# Editing a nanobody against a helix-turn-helix regulator

The target is a helix-turn-helix transcriptional regulator from an Actinomycetes bacterium.

Target sequence: MVQYSTTVDRAFAALADPTRRAVLERLGSGSATISELAEPFGMSLTGMKKHIRLLEEARLVTTEKVGRVRRCMLAPYAFKGISTWLQRLDRFAHVVEQTKGDR

Starting nanobody: QVQLVESGGGLVQAGGSLRLSCAASGSNFRSSVLGWYRQAPGKQRELVAAIPPYGVANYADSVKGRFTISRDNAKNTVYLQMNSLKPGDTAVYYCNLVEFRGGRNYYYWGQGTQVTVSS

Modelled complex:
Amino acid sequence: MVQYSTTVDRAFAALADPTRRAVLERLGSGSATISELAEPFGMSLTGMKKHIRLLEEARLVTTEKVGRVRRCMLAPYAFKGISTWLQRLDRFAHVVEQTKGDR
Amino acid sequence: QVQLVESGGGLVQAGGSLRLSCAASGSNFRSSVLGWYRQAPGKQRELVAAIPPYGVANYADSVKGRFTISRDNAKNTVYLQMNSLKPGDTAVYYCNLVEFRGGRNYYYWGQGTQVTVSS
């Protein structure tokens, strides 16, 4: 439970940045090198590497050496913890609907 | 299929303003990165600004604080508001759209619009 909660906290912290969300959306279409991520975003390689490191630390992204380059990709089961937590919001919405008419 | 049509270029006095527009069709605009590049005579094409579908716009140092990129996803249009124009901003400005498919970046370009800044 504690390790699961810590992993979810890191994932939410990483997702709080709009640039990192855009990177994850791009990786949803397939793997990419740091250059392929940085170039269309108008970002330096150093800036993109920093974002990728943060996403790796949050276990949302993995990297893999393919030949002479390192490719970034979505981690397996990257969003499982976040998805599980968000499913609880459906229960909160139900509670809100039940109290809507008490006023 | 993807078509990009720039407009809004022209001749303007130094210190003036222009707003460039680029209408896109045939693309998944909402999921694309939009950008503006420019090319002055005898120089290489350079990035001016880029705006991803989510996230923060990025600008070349030479235009920060003077230019603003924005997008209207309902109209499939990207804009470049250019304020405090200088003679050094004279160039052909190109709209750029990047689609992401199958792990690849697909780059599309408009035909360009001339911006001329006179002193």
């Amino acid at each position: 439970m504690v390790q699961y909660s810590t992993t979810v906290d890191r994932a939410f912290a990483a997702l709080a940045d709009p640039t990192r969300r855009a990177v994850l959306e791009r990786l949803g279409s397939g793997s990419a090198t740091i250059s392929e991520l940085a170039e269309p975003f108008g970002m330096s390689l150093t800036g993109m590497k920093k974002h990728i490191r943060l996403l790796e630390e949050a276990r949302l992204v993995t990297t893999e050496k393919v030949g002479r380059v390192r490719r970034c990709m979505l981690a397996p089961y990257a969003f499982k913890g976040i998805s599980t937590w968000l499913q609880r919001l459906d229960r909160f919405a139900h509670v809100v609907e039940q109290t809507k008419g008490d006023r | 299929q993807v078509q990009l049509v720039e407009s809004g270029g022209g001749l303007v006095q130094a210190g003036g303003s222009l707003r460039l527009s680029c209408a896109a069709s045939g693309s998944n605009f909402r999921s694309s990165v939009l950008g503006w590049y420019r090319q002055a005579p005898g120089k290489q094409r350079e990035l001016v600004a880029a705006i991803p579908p989510y996230g923060v716009a990025n600008y070349a140092d030479s235009v920060k604080g003077r230019f603003t990129i924005s997008r209207d996803n309902a109209k499939n249009t990207v804009y470049l508001q250019m304020n405090s124009l200088k003679p050094g901003d004279t160039a052909v400005y190109y709209c750029n759209l990047v689609e992401f498919r199958g792990g690849r970046n697909y780059y599309y370009w408009g035909q360009g619009t001339q911006v001329t800044v006179s002193s």

Every structure described here, and every gain, loss or lack of change, is a computed estimate rather than a measurement.

## CDR2 and CDR3 along the target's helices

The first candidate puts leucine in place of Ala50 and proline in place of Gly55, both in the nanobody's CDR2 (numbered sequentially along the chain). The pair is predicted to weaken binding sharply. Originally, Ala50 just grazes target Pro40, Phe41 and Gly42, while Gly55 lies lightly against target Pro18 and Thr19. The edited nanobody cannot be placed reliably. Leucine adds bulk and proline restricts the backbone, but either could be responsible.

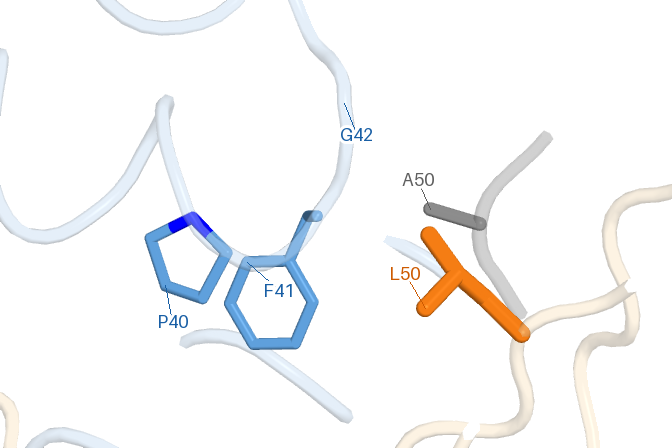
Leucine in place of Ala50 near target Pro40, Phe41 and Gly42, with the old side chain gray, the new one orange and target residues blue. Throughout, dashed lines are the polar contacts of just the one model drawn; the text goes by what most predictions agree on, which may be fewer bonds.

Tryptophan in place of Phe100, in CDR3, is predicted to destabilize the complex. The phenylalanine rests against target Arg26, Pro40 and Phe41. Tryptophan keeps Arg26 and Phe41 but trades Pro40 for Glu25. Elsewhere, binder Ala50 settles against target Phe41 and binder Asn58 loses its packing with target Gly42, suggesting that the larger ring shifts the fit.

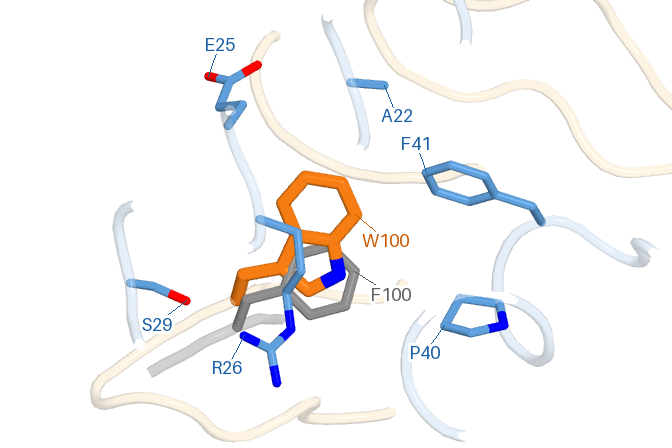
Tryptophan in place of Phe100, with target Glu25, Arg26, Pro40 and Phe41.

With leucine in place of Phe100, binding is predicted to weaken greatly, and no dependable arrangement of the complex emerges. Leucine is hydrophobic too, so the site probably needs more than a greasy side chain. A flat aromatic face can lie against both arginine and proline in a way that a branched chain cannot.

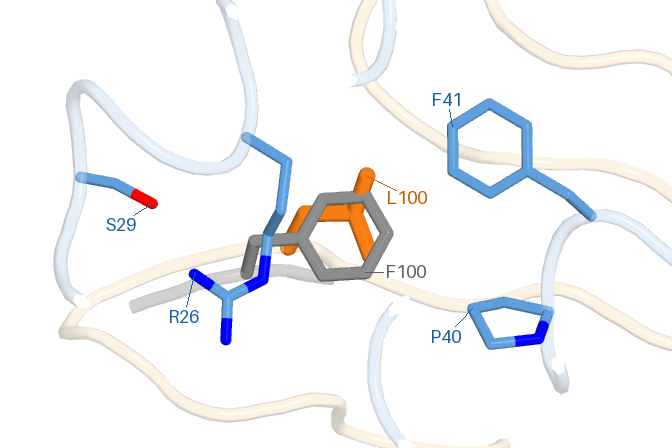
Leucine in place of Phe100, with target Arg26, Pro40 and Phe41.

Next, valine in place of Gly55 is predicted to weaken binding. Glycine makes only glancing contact with target Pro18 and Thr19, and with valine the nanobody's position becomes uncertain. Simply adding nonpolar bulk here does not appear to help.

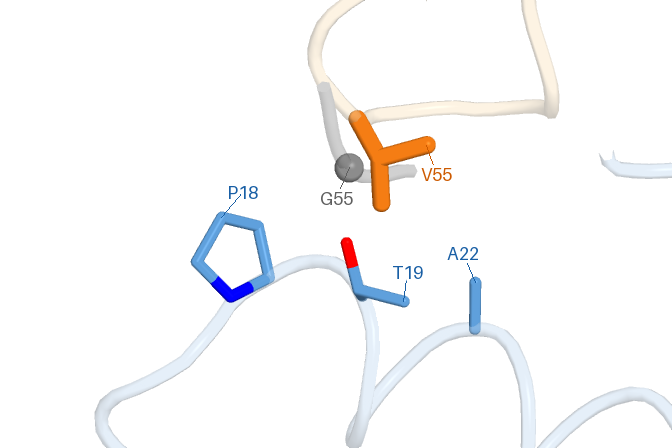
Valine in place of Gly55, beside target Pro18, Thr19 and Ala22.

Aspartate in place of Asn105, in CDR3, is predicted to destabilize the complex severely. The asparagine hydrogen-bonds to target Arg26 and to the backbone of target Glu36, whereas the variant has no trustworthy binding geometry. Aspartate might seem a natural partner for arginine, but it lacks the amide NH₂ that can donate to a backbone carbonyl. It would also bring negative charge close to target Glu36 and Glu39. The starting nanobody remains the best design so far.

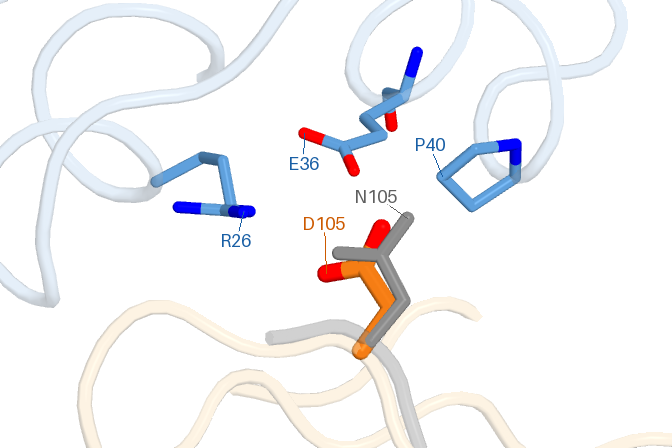
Aspartate in place of Asn105, laid onto the earlier design's pose, with target Arg26, Glu36 and Pro40.

Threonine in place of Gly55 is predicted to strengthen binding. Where glycine only brushed the surface, threonine fits against target Pro18 and Thr19 and hydrogen-bonds to both the side chain and backbone of Thr19, although binder Tyr54 loses its packing with target Glu25. Threonine and valine have nearly the same shape, so the hydroxyl is the likely reason for their different outcomes. This candidate becomes the best design so far.

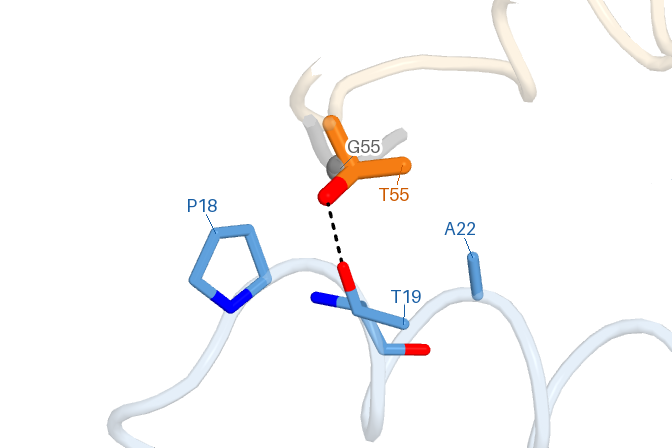
Threonine in place of Gly55, beside target Pro18, Thr19 and Ala22.

## The CDR3 tip and the CDR2 turn

The next candidate combines tyrosine in place of Val56, in CDR2, with serine in place of Gly103, in CDR3, and is predicted to stabilize the complex. Valine scarcely reached target Thr19, while tyrosine lies against target Pro18, a common pairing of rings. Serine keeps glycine's backbone hydrogen bond to target Arg26, gives up the one to Ser29, and bonds to the side chain and backbone of target Ser31. Binder Gly102 gains hydrogen bonds to target Ser29 and Gly30, and binder Thr55 now meets target Ala22. Neither edit can be credited separately, and both are carried forward.

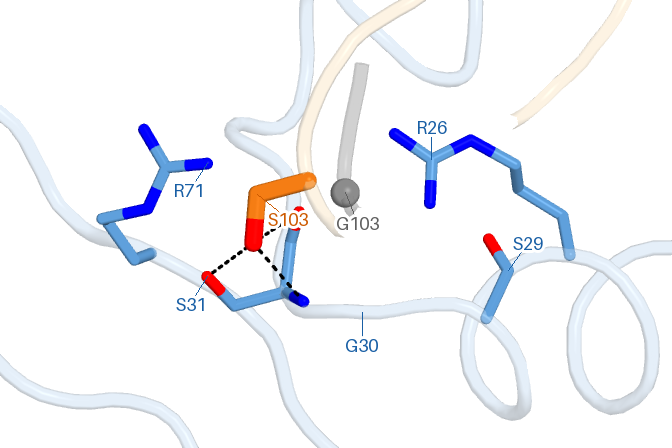
Serine in place of Gly103, with target Arg26, Ser29, Gly30 and Ser31.

On this updated design, tryptophan in place of Phe100 is predicted to leave binding about the same. Phenylalanine here contacts target Arg26 and Pro40, while tryptophan keeps Arg26 and exchanges Pro40 for Ser29 and Phe41. The same edit was harmful earlier, so its effect seems to depend on the surrounding residues. Phe100 stays.

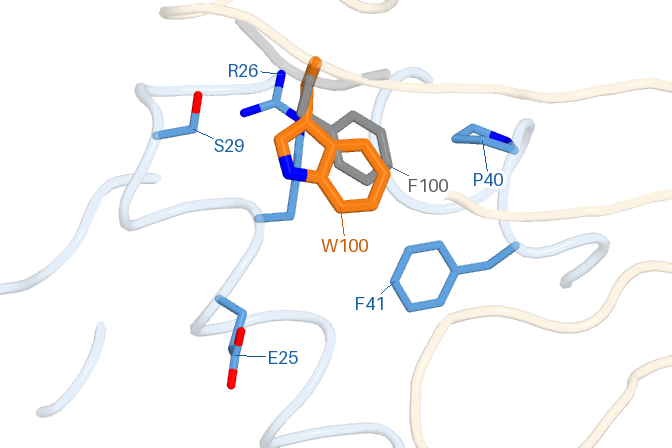
Tryptophan in place of Phe100, with target Arg26, Ser29, Pro40 and Phe41.

Asparagine in place of Tyr54, in CDR2, together with leucine in place of Ser103, is predicted to weaken binding markedly. Position 54 makes only faint contact either way: tyrosine with target Pro18, asparagine with Pro18 and Glu25. Leucine leans on target Ser31, but the serine's hydrogen bonds to Ser31 and Arg26 vanish, as do those gained by binder Gly102. Losing this polar network is a plausible cause, though the edit at 54 may contribute. Both edits are dropped.

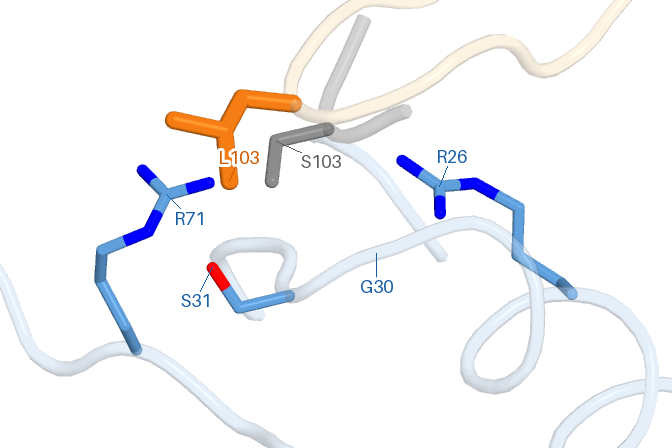
Leucine in place of Ser103, with target Arg26, Gly30, Ser31 and Arg71.

## CDR1 and the neighbouring CDR3 contacts

In CDR1, alanine in place of Val33 is predicted to strengthen binding. Valine sits against target Phe41, whereas alanine sits against Pro40. Binder Tyr54 regains target Glu25, binder Tyr107 adds packing with target Glu39, and the backbone hydrogen bond to target Arg26 passes from binder Ser103 to Gly102. The smaller side chain may let the surrounding loops settle more snugly. This is now the best design so far.

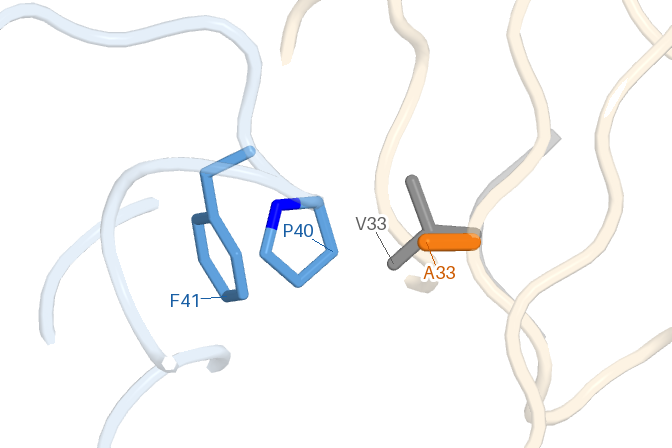
Alanine in place of Val33, next to target Pro40 and Phe41.

Serine in place of Tyr107, in CDR3, is predicted to have little effect on the stability of the complex. Tyrosine both lies against and hydrogen-bonds to target Glu39, while serine makes no lasting contact with the target. A convincing-looking interaction can therefore be dispensable, perhaps because water serves the glutamate equally well. Tyr107 is retained.

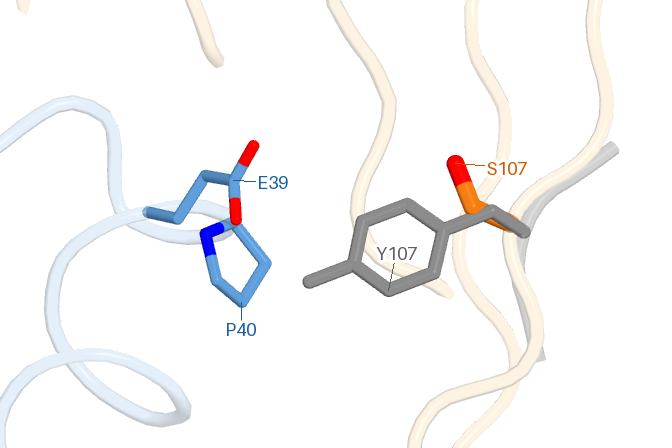
Serine in place of Tyr107, with target Glu39 and Pro40.

Histidine in place of Phe100, combined with leucine in place of Ser103, is predicted to destabilize the complex greatly. Histidine preserves the packing with target Arg26 and Pro40 and adds a hydrogen bond to Arg26. Leucine loses the serine's bonds to target Ser31 and only skims Ser31, Glu36 and Arg71. Binder Thr55 picks up target Phe41, but binder Gly102 loses hydrogen bonds to target Arg26 and Ser29. Both candidates containing Leu103 fare badly, which casts suspicion on it, although it is never tested alone. Neither edit is kept.

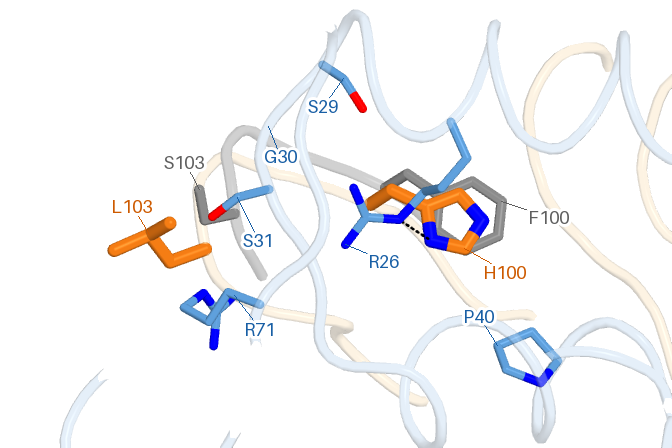
Histidine in place of Phe100 and leucine in place of Ser103, with target Arg26, Ser31, Pro40 and Arg71.

For serine in place of Gly102, at the CDR3 tip, the prediction is essentially unchanged binding. Glycine's backbone bonds to target Arg26 and Ser29, while serine keeps only a backbone link to Ser29. Binder Phe100 and Ser103 gain backbone hydrogen bonds to target Ser29, and Ser103 meets target Gly30 but loses its bond to the Ser31 side chain. Gains and losses apparently balance, and Gly102 stays.

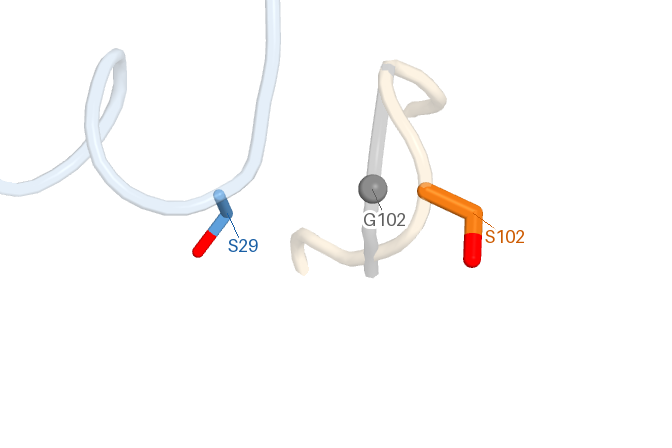
Serine in place of Gly102, beside target Ser29.

Tyrosine in place of Asn105 is predicted to weaken binding drastically. The asparagine's bridge between target Arg26 and the Glu36 backbone gives way to a complex that cannot be modelled with confidence. Since both a similarly sized acid and a large aromatic fare poorly, this site probably needs the amide's particular size and hydrogen-bonding pattern.

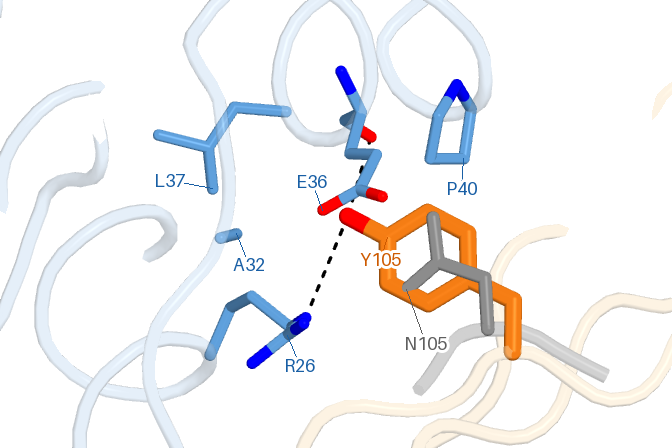
Tyrosine in place of Asn105, with target Arg26, Glu36, Leu37 and Pro40.

With histidine in place of Tyr107, the complex is predicted to be about as stable as before. Tyrosine's hydrogen bond and packing with target Glu39 shrink to a passing contact. As with serine, little seems to depend on this interaction, and the best design so far is unchanged.

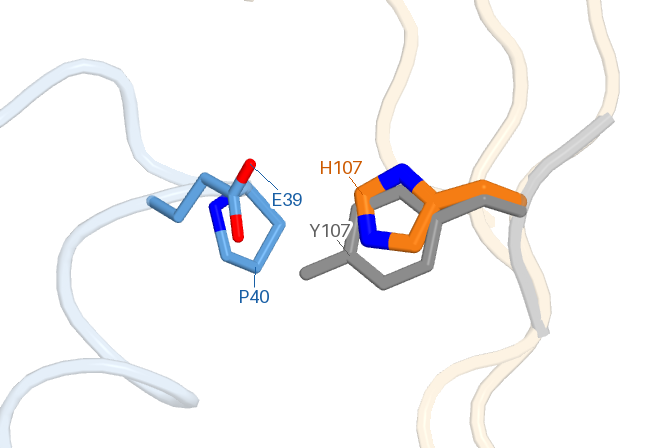
Histidine in place of Tyr107, with target Glu39 and Pro40.

Threonine in place of Gly102 is predicted to destabilize the complex. Like serine, it keeps a backbone link to target Ser29 and loses the one to Arg26. This time, however, binder Ser103 loses all its hydrogen bonding to target Ser31, with nothing gained in return. A side chain that branches next to the backbone may be too restrictive for this turn, so glycine stays.

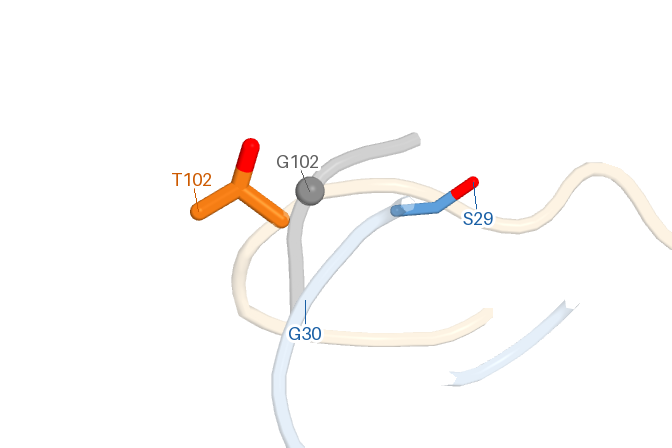
Threonine in place of Gly102, with target Ser29 and Gly30.

## CDR2 beside target Ala22

Valine in place of Pro53, in CDR2, is predicted to weaken binding steeply. Both residues make only marginal contact with target Ala22. Elsewhere, binder Thr55 gains target Phe41 and binder Gly102 loses its bond to target Arg26. These shifts hardly explain so large a loss. Proline may be holding the loop in shape, and it is retained.

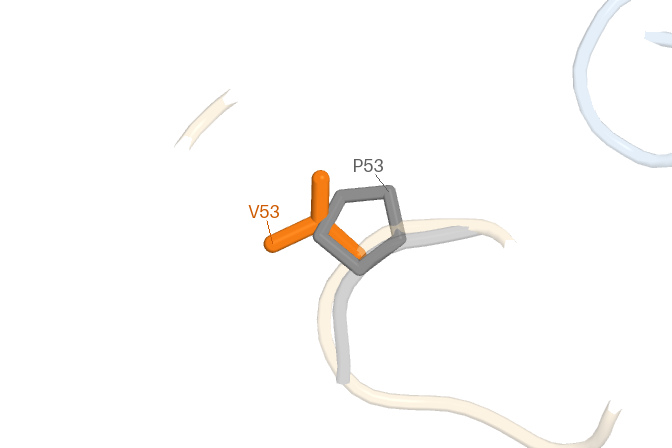
Valine in place of Pro53, with no target residue close enough to be drawn.

Glycine in place of Thr55, restoring the original residue, is predicted to weaken binding. Threonine's hydrogen bonds to target Thr19 and its close fit with Pro18, Thr19 and Ala22 give way to slight contact with Pro18 and Ala22. The threonine thus appears to matter even after the other edits, and it stays.

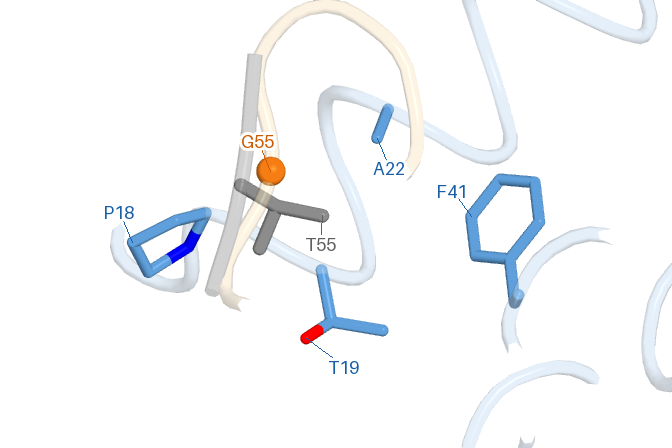
Glycine in place of Thr55, with target Pro18, Thr19 and Ala22.

## What this target wants from a binder

The best design overall carries Ala33, Thr55, Tyr56 and Ser103. It is predicted to bind far more strongly than the starting nanobody, and its interface is modelled with confidence.

Final nanobody: QVQLVESGGGLVQAGGSLRLSCAASGSNFRSSALGWYRQAPGKQRELVAAIPPYTYANYADSVKGRFTISRDNAKNTVYLQMNSLKPGDTAVYYCNLVEFRGSRNYYYWGQGTQVTVSS

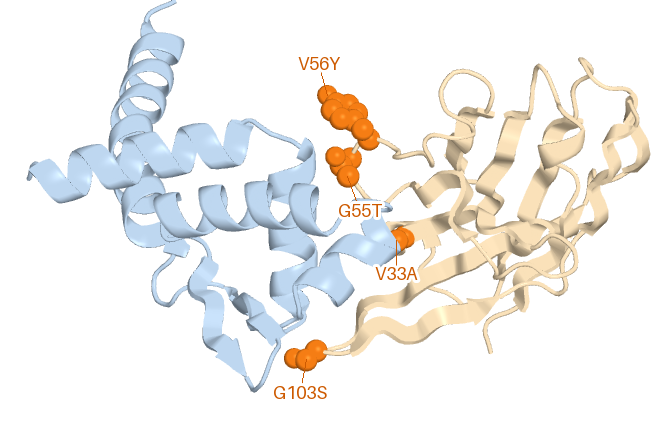
The whole final complex, with the target pale blue, the binder pale orange and side chains that differ from the start as orange spheres.

Around target Pro18, Thr19 and Ala22, the predictions favor threonine at binder position 55, which offers both packing and a hydroxyl, over glycine or valine. They also favor keeping binder Pro53. Tyr56 covers target Pro18, though its benefit is seen only together with Ser103.

Around target Arg26 and Pro40, they favor an aromatic ring at binder position 100, where tryptophan at best matches phenylalanine and leucine is strongly disfavored. Binder Asn105 should keep its amide link between target Arg26 and the Glu36 backbone, which neither aspartate nor tyrosine replaces. Beside target Pro40 and Phe41, alanine suits binder position 33 better than valine. Binder Leu47, Pro52, Asn58 and Val98 also contact the target's stretch from Pro40 to Gly42, but their preferences are untested.

Along target Ser29 to Ser31, the predictions favor a compact, hydrogen-bonding CDR3 tip, with glycine or serine at 102 and serine at 103. Threonine at 102, and probably leucine at 103, are best avoided. Binder position 107, facing target Glu39, is the most forgiving of those tested, accepting tyrosine, histidine or serine with little predicted change in binding.